Target, a bacterial toxin (possibly a single domain of it): MKTVKLTPKASQDLEDIWFYGYHHFGEVQADKYINHISDIFRILGENSIGTPRPELGEYINALPFERHIIYFLQTDTDIIIIRILSQHQDAGRHLNWQ

Starting binder, a nanobody: QVQLQESGGGLVQAGGSLRLSCAASGSSSSRFLYGWYRQAPGKQRELVAHSGTSGLTAYADSVKGRFTISRDNAKNTVYLQMNSLKPEDTAVYYCNARRLFKGFTFSDYWGQGTQVTVSS

Predicted complex (target, then binder):
Amino acid sequence: MKTVKLTPKASQDLEDIWFYGYHHFGEVQADKYINHISDIFRILGENSIGTPRPELGEYINALPFERHIIYFLQTDTDIIIIRILSQHQDAGRHLNWQ
Amino acid sequence: QVQLQESGGGLVQAGGSLRLSCAASGSSSSRFLYGWYRQAPGKQRELVAHSGTSGLTAYADSVKGRFTISRDNAKNTVYLQMNSLKPEDTAVYYCNARRLFKGFTFSDYWGQGTQVTVSS
Repeated sequence: MKTVKLTPKASQDLEDIWFYGYHHFGEVQADKYINHISDIFRILGENSIGTPRPELGEYINALPFERHIIYFLQTDTDIIIIRILSQHQDAGRHLNWQ
Repeated sequence: QVQLQESGGGLVQAGGSLRLSCAASGSSSSRFLYGWYRQAPGKQRELVAHSGTSGLTAYADSVKGRFTISRDNAKNTVYLQMNSLKPEDTAVYYCNARRLFKGFTFSDYWGQGTQVTVSS
């Protein structure tokens, strides 16, 4: 089981998601959505899932979840969450690969 | 392992102002999402304001334009400036410190609360 870690930008993405959820759906729904994302992080730590996205970077993987896409790296011991972007965002611009 | 202590509550006339403080001890305050919540008798606790780690803020619609959340990371203290107070602002105000992800769970810390009473 790999340890799940967030980059500073991914941690900020979680806060942005929570604030967005609060403003549109209220605190209960914002908390539930964050808990669902945390459940997905647990699954990533236990399983090799997600889709390689080499056009974004050689070791970049993506996993869609509801209205967002989770971008991450894997090491032998860790899952490193790079970004959690809405499906409307341009991943290339936000990952700084170009 | 984080302890939160609110202060600054009290009795104030409608239209008045109060400044609440929340002193955090233990962990570094710069890594927490801070919030002020309030609960009136017989009602559910509601969010009043949040301050994120990068300076994002959110306010309940009922307090927008009247309340301002701020933080001083050097003092590990979060403030709620409450202006133009109304009787419906009467409640116990709680400070909350939260990390949205820590080992697959939220980490929540709560203060004991401070009473704010606004007389008409």

The site is mostly helical. It includes the target's aromatic W18, F19 and Y22, its acidic E15, D16, E27 and D31, and a greasy patch around V4, L6 and F41. Numbering runs sequentially along each chain, with no antibody scheme. All structures and outcomes here come from computation, and none is measured.

## Step 1: position 100

Is L to V at position 100 predicted to hurt binding?

Result: Yes, predicted binding suffers. The binder's L100, in CDR3, rests against target L14, E15 and W18. With valine, the binder cannot be placed reliably, perhaps because the shorter side chain fails to reach this surface.

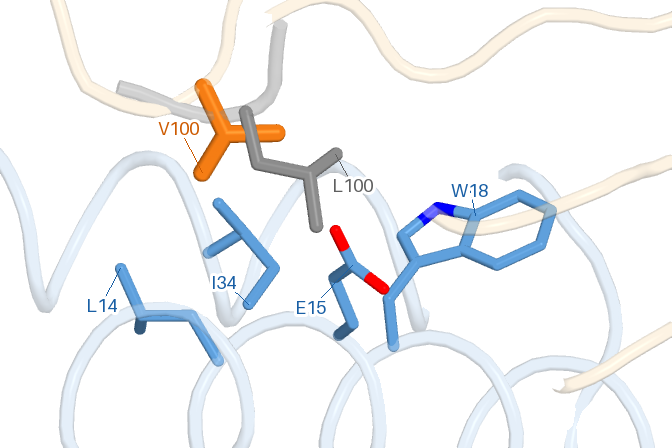
L to V at position 100 near target L14, E15, W18 and I34, with the old side chain gray, the new one orange and target residues blue. Throughout, dashed lines are the polar contacts of just the one model drawn; a bond that most other predictions lack is treated as absent in the text.

## Step 2: positions 52 and 98

With G to R at position 52 and R to A at position 98, is predicted binding stronger or weaker?

Result: Weaker, and the pose is uncertain. Alanine cannot make the salt bridges from binder R98 to target E27 and D31. Arginine adds bulk in CDR2, where G52 only grazes target E15 and F19. Either change could be responsible.

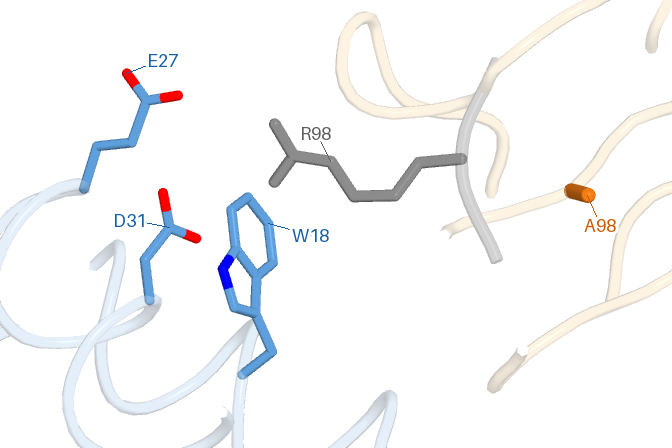
R to A at position 98, with target W18, E27 and D31.

## Step 3: position 100

How does L to N at position 100 affect predicted affinity?

Result: It probably lowers it. No dependable pose emerges. Asparagine is polar and, like valine, shorter than leucine, so it may cover target L14 and W18 poorly.

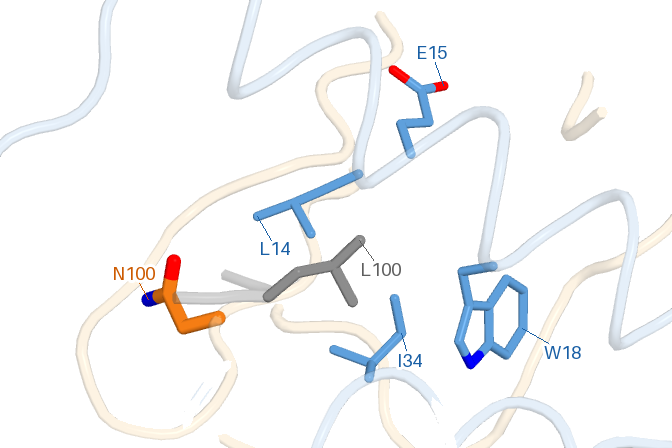
L to N at position 100, with target L14, E15, W18 and I34.

## Step 4: positions 56 and 58

Do L to Q at position 56 and A to V at position 58 make a better predicted binder?

Result: Yes, far better, and both CDR2 changes are carried forward. Binder L56 lay against target D16 and F19; glutamine keeps the F19 contact and hydrogen-bonds to D16. Binder A58 reached only F19, whereas valine also meets target W18, Y22 and H23. Binder H50 loses F19. A polar partner for the acid and more cover for the rings may both help.

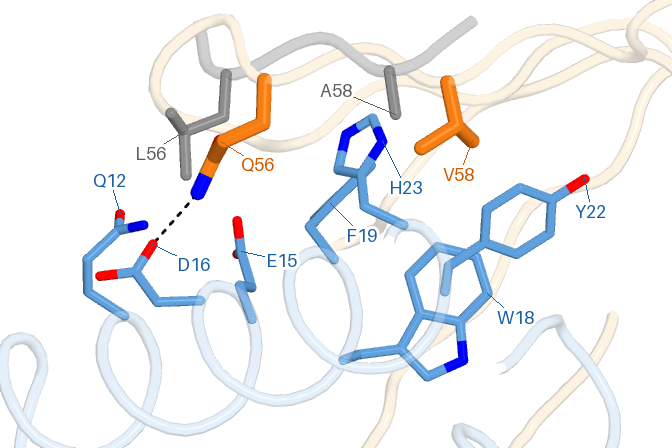
A to V at position 58 and L to Q at position 56, with target D16, W18, F19, Y22 and H23.

## Step 5: positions 100 and 106

Would one expect weaker binding from L to I at position 100 and F to Y at position 106?

Result: Yes, much weaker binding is expected, with no trustworthy pose. Isoleucine branches closer to the backbone than leucine, which may spoil the fit against target L14, E15 and W18. Tyrosine adds a hydroxyl to a ring lying on target D31 and I34. This step cannot separate the two.

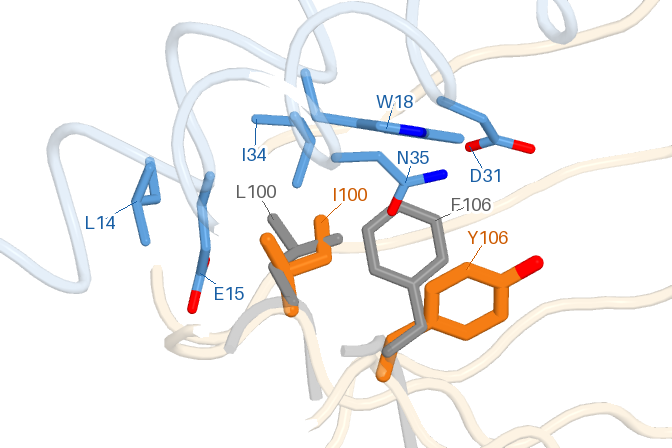
L to I at position 100 and F to Y at position 106, with target L14, W18, D31 and I34.

## Step 6: positions 51 and 52

Are S to D at position 51 and G to S at position 52 predicted to hurt binding?

Result: Yes, predicted binding suffers badly, and the binder's placement is unclear. Both original residues skim target F19, and G52 also skims E15. Extra charge near an acidic surface, or crowding in the loop, might explain the loss.

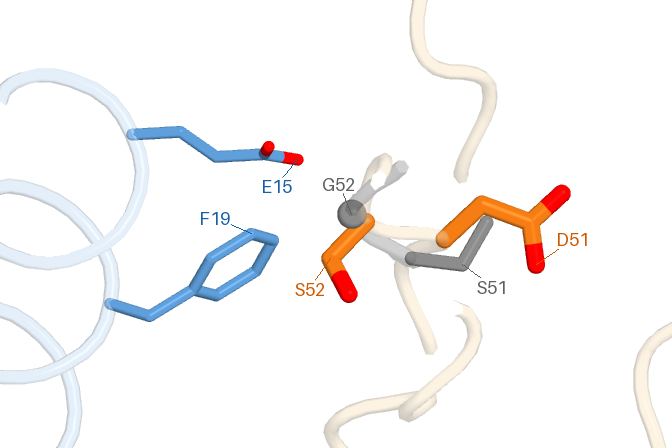
G to S at position 52 and S to D at position 51, with target E15 and F19.

## Step 7: positions 33 and 52

With L to V at position 33 and G to S at position 52, is predicted binding stronger or weaker?

Result: Weaker. In CDR1, valine touches target W18 and F19, where leucine touched E15 and F19. Serine settles against F19, and the pose shifts. Binder Y37 moves its hydrogen bond from target E27 to Y22, H50 gains target F19 and Y22, and T53 loses its backbone hydrogen bond to target E15. The new contacts apparently fail to compensate.

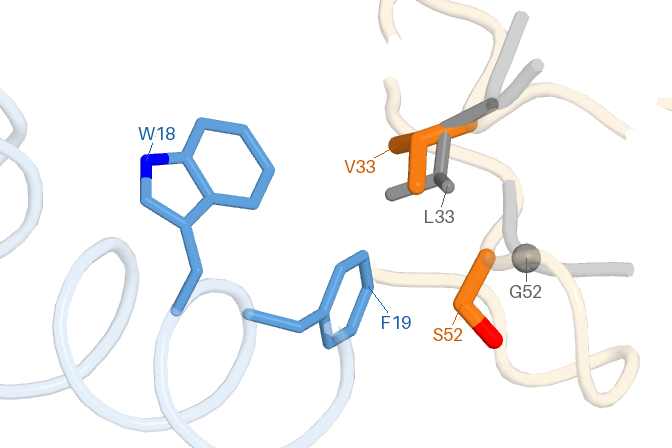
L to V at position 33 and G to S at position 52, with the old binder laid onto the new pose beside target W18 and F19.

## Step 8: positions 34 and 105

How do Y to L at position 34 and T to V at position 105 affect predicted affinity?

Result: They probably raise it, and both are kept. Neither binder position touches the target consistently, before or after. Elsewhere, binder L33 gains target W18 and F101 loses target S38. These contacts do not clearly explain the gain.

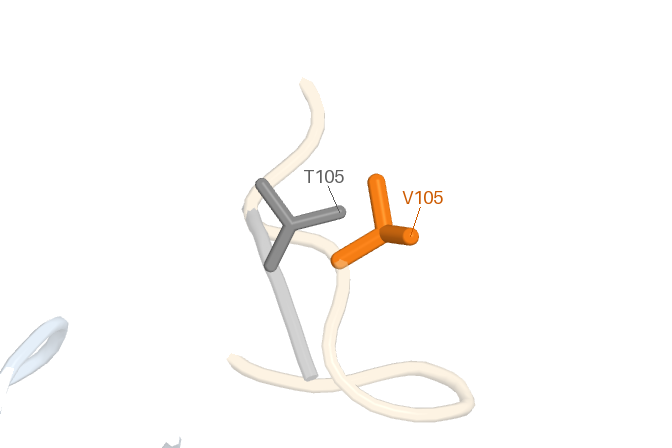
T to V at position 105, with no target residue close enough to draw.

## Step 9: position 98

Does R to K at position 98 make a better predicted binder?

Result: Yes, and it joins the best design so far. Lysine keeps the salt bridges to target E27 and D31 and also leans on W18, suggesting that its slimmer chain fits better here. Binder F101 regains target S38, V58 loses W18, and D108 now sits near the like-charged target D31.

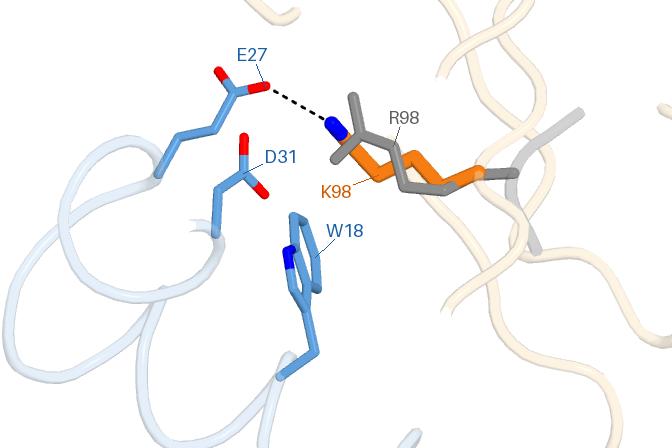
R to K at position 98, with target W18, E27 and D31.

## Step 10: positions 33 and 106

Would one expect weaker binding from L to A at position 33 and F to Y at position 106?

Result: Yes, far weaker binding is expected, and the pose is unresolved. Binder L33 covers target E15, W18 and F19, a span alanine is probably too small for. The ring at 106, beside target D31, I34 and N35, changes too, so the cause remains open.

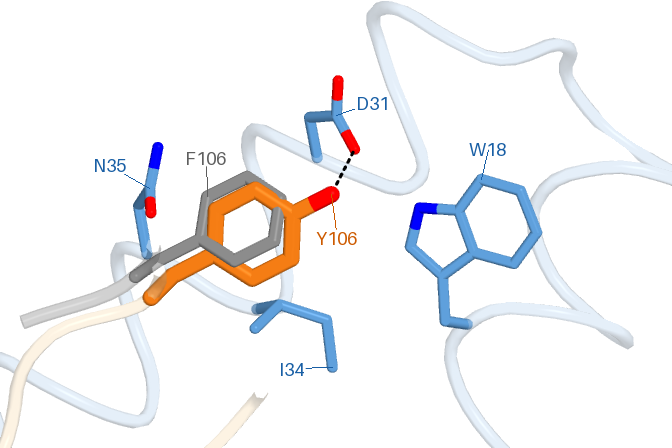
F to Y at position 106, with target W18, D31, I34 and N35.

## Step 11: positions 52 and 104

Are G to S at position 52 and F to M at position 104 predicted to hurt binding?

Result: Yes, predicted binding drops. Serine again presses on target F19. Binder F104 touched target M1, V4, F41 and R42, while methionine keeps only V4 and R42. Crowding at 52 or thinner coverage at 104 could account for it.

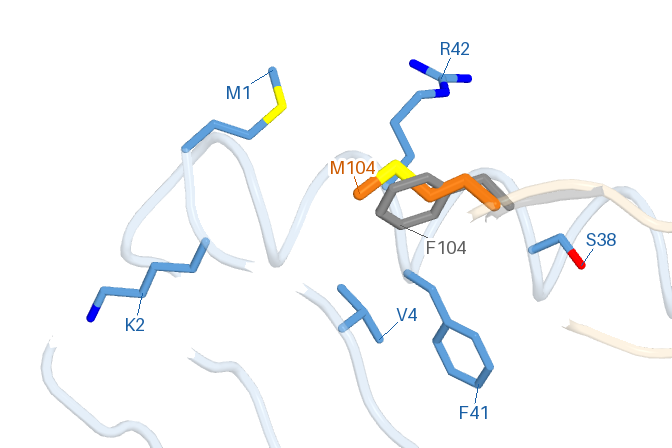
F to M at position 104, with target M1, V4, F41 and R42.

## Step 12: position 52

With G to V at position 52, is predicted binding stronger or weaker?

Result: Much weaker, with no convincing pose. This lone change suggests there is little room beside target E15 and F19, or that the binder's loop needs glycine's backbone freedom.

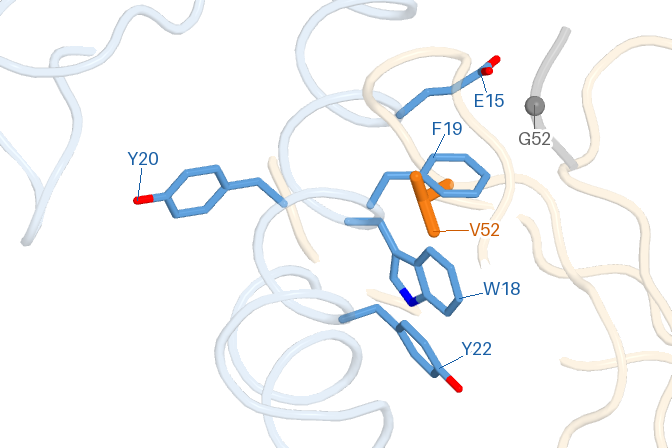
G to V at position 52, laid onto the earlier design's pose near target E15, W18 and F19.

## Step 13: positions 104 and 106

How do F to L at position 104 and F to R at position 106 affect predicted affinity?

Result: They probably leave it unchanged, and neither is kept. Leucine retains only target R42. Arginine gives up target I34 and N35 but forms a salt bridge with D31. Binder F101 loses target S38, and D108 is no longer near D31. Better charge pairing may offset the lost nonpolar contact.

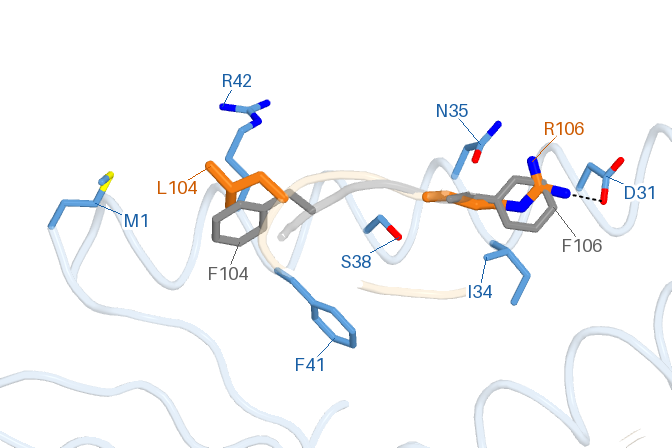
F to L at position 104 and F to R at position 106, with target D31, I34, F41 and R42.

## Step 14: positions 31 and 54

Do R to I at position 31 and S to G at position 54 make a better predicted binder?

Result: No, it is on par, and neither is kept. Binder R31 touched target S11, hydrogen-bonded to Q12 and salt-bridged E15; isoleucine makes no lasting contact. Glycine drops binder S54's hydrogen bond to Q12. Binder F32 gains target E15, L33 and L100 lose it, and L100 also loses L14. The contacts do not explain why this costs so little.

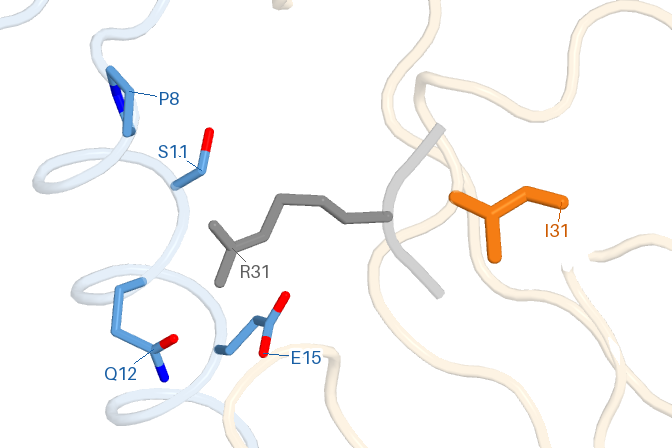
R to I at position 31, with target S11, Q12 and E15.

## Step 15: position 52

Would one expect weaker binding from G to P at position 52?

Result: Yes, far weaker binding is expected. Proline brushes only target E15, and binder R31 loses target S11, Q12 and E15. New links form from binder R45, L47 and F104 to target E27, Y22 and S38, respectively. Proline's rigid backbone may distort CDR2 and unsettle the wider fit.

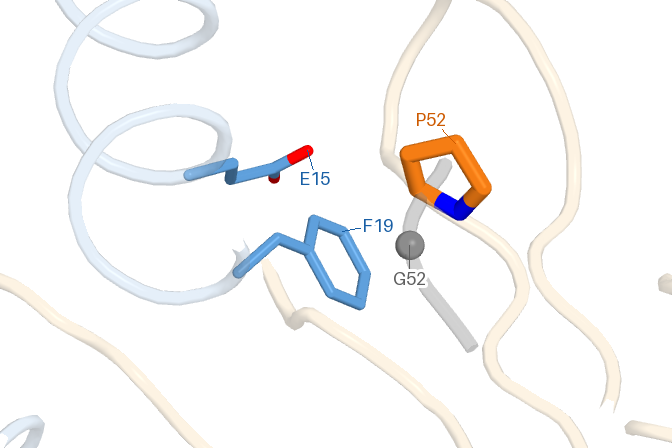
G to P at position 52, with target E15 and F19.

## Step 16: positions 57 and 108

Are T to V at position 57 and D to A at position 108 predicted to hurt binding?

Result: No, they are essentially neutral and are not kept. Valine, like threonine, only grazes target F19, though it also brushes H23. Alanine removes the negative charge near target D31, so that repulsion seems minor.

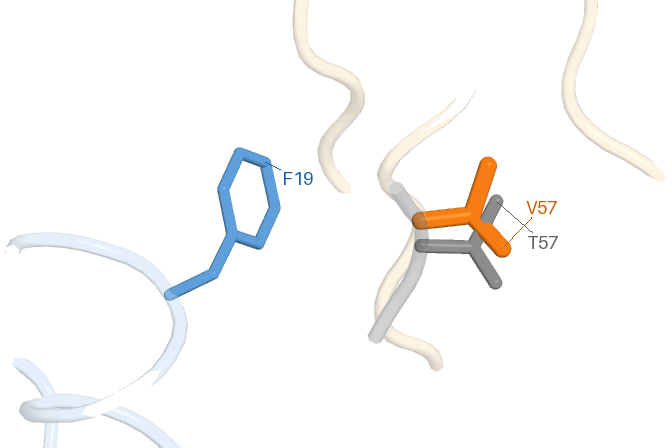
T to V at position 57, with target F19.

## Step 17: position 106

With F to Y at position 106, is predicted binding stronger or weaker?

Result: Neither, so phenylalanine stays. Tyrosine keeps target D31, I34 and N35 and adds a hydrogen bond to D31, with no evident benefit. This points to alanine at 33 as the problem in step 10 and, less directly, to isoleucine at 100 in step 5.

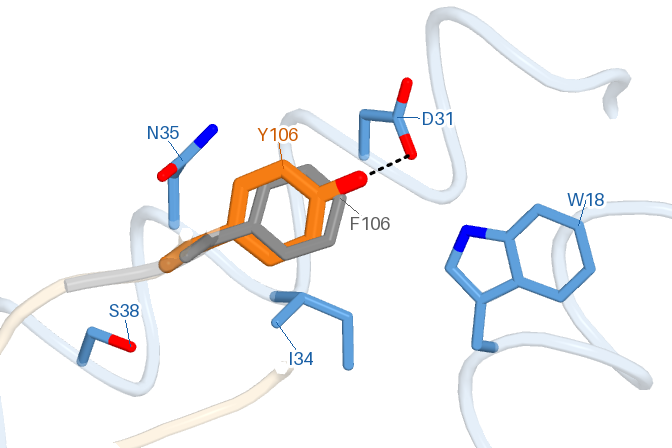
F to Y at position 106, with target D31, I34 and N35.

## The overall best

The best design comes from step 9 and carries L34, Q56, V58, K98 and V105. It is predicted to bind far better than the start, with moderate confidence in the modelled interface.

Its sequence: QVQLQESGGGLVQAGGSLRLSCAASGSSSSRFLLGWYRQAPGKQRELVAHSGTSGQTVYADSVKGRFTISRDNAKNTVYLQMNSLKPEDTAVYYCNAKRLFKGFVFSDYWGQGTQVTVSS

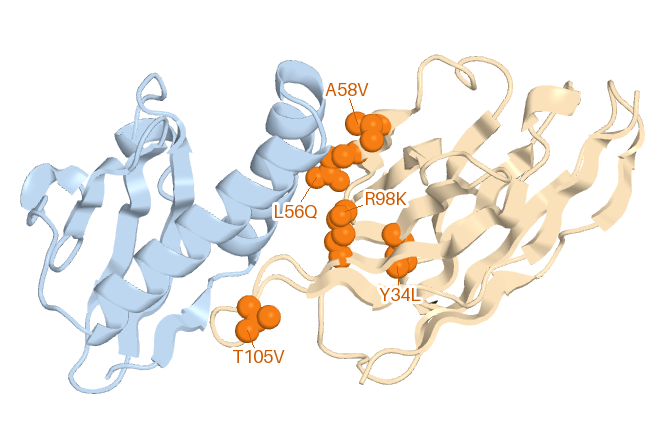
The final complex, with the target pale blue, the binder pale orange and the side chains that differ from the start as orange spheres.

## What this target wants

The predictions favor well-fitted nonpolar side chains around target L14, W18, F19 and Y22: leucine at binder positions 33 and 100, and valine at 58. For the target's acids, they favor lysine at binder 98, facing E27 and D31, and glutamine at 56, facing D16. Positions 56 and 58 were only changed together, as were 34 and 105, whose benefit is unexplained.

Binder Y37 and T53 supply hydrogen bonds, and F101 and F104 cover the patch around target V4 and F41, though none was changed alone. Position 106 accepts either phenylalanine or tyrosine.

The predictions argue against replacing glycine at binder 52, shortening or reshaping leucine at 100 and, less certainly, shrinking 33 or removing the positive charge at 98.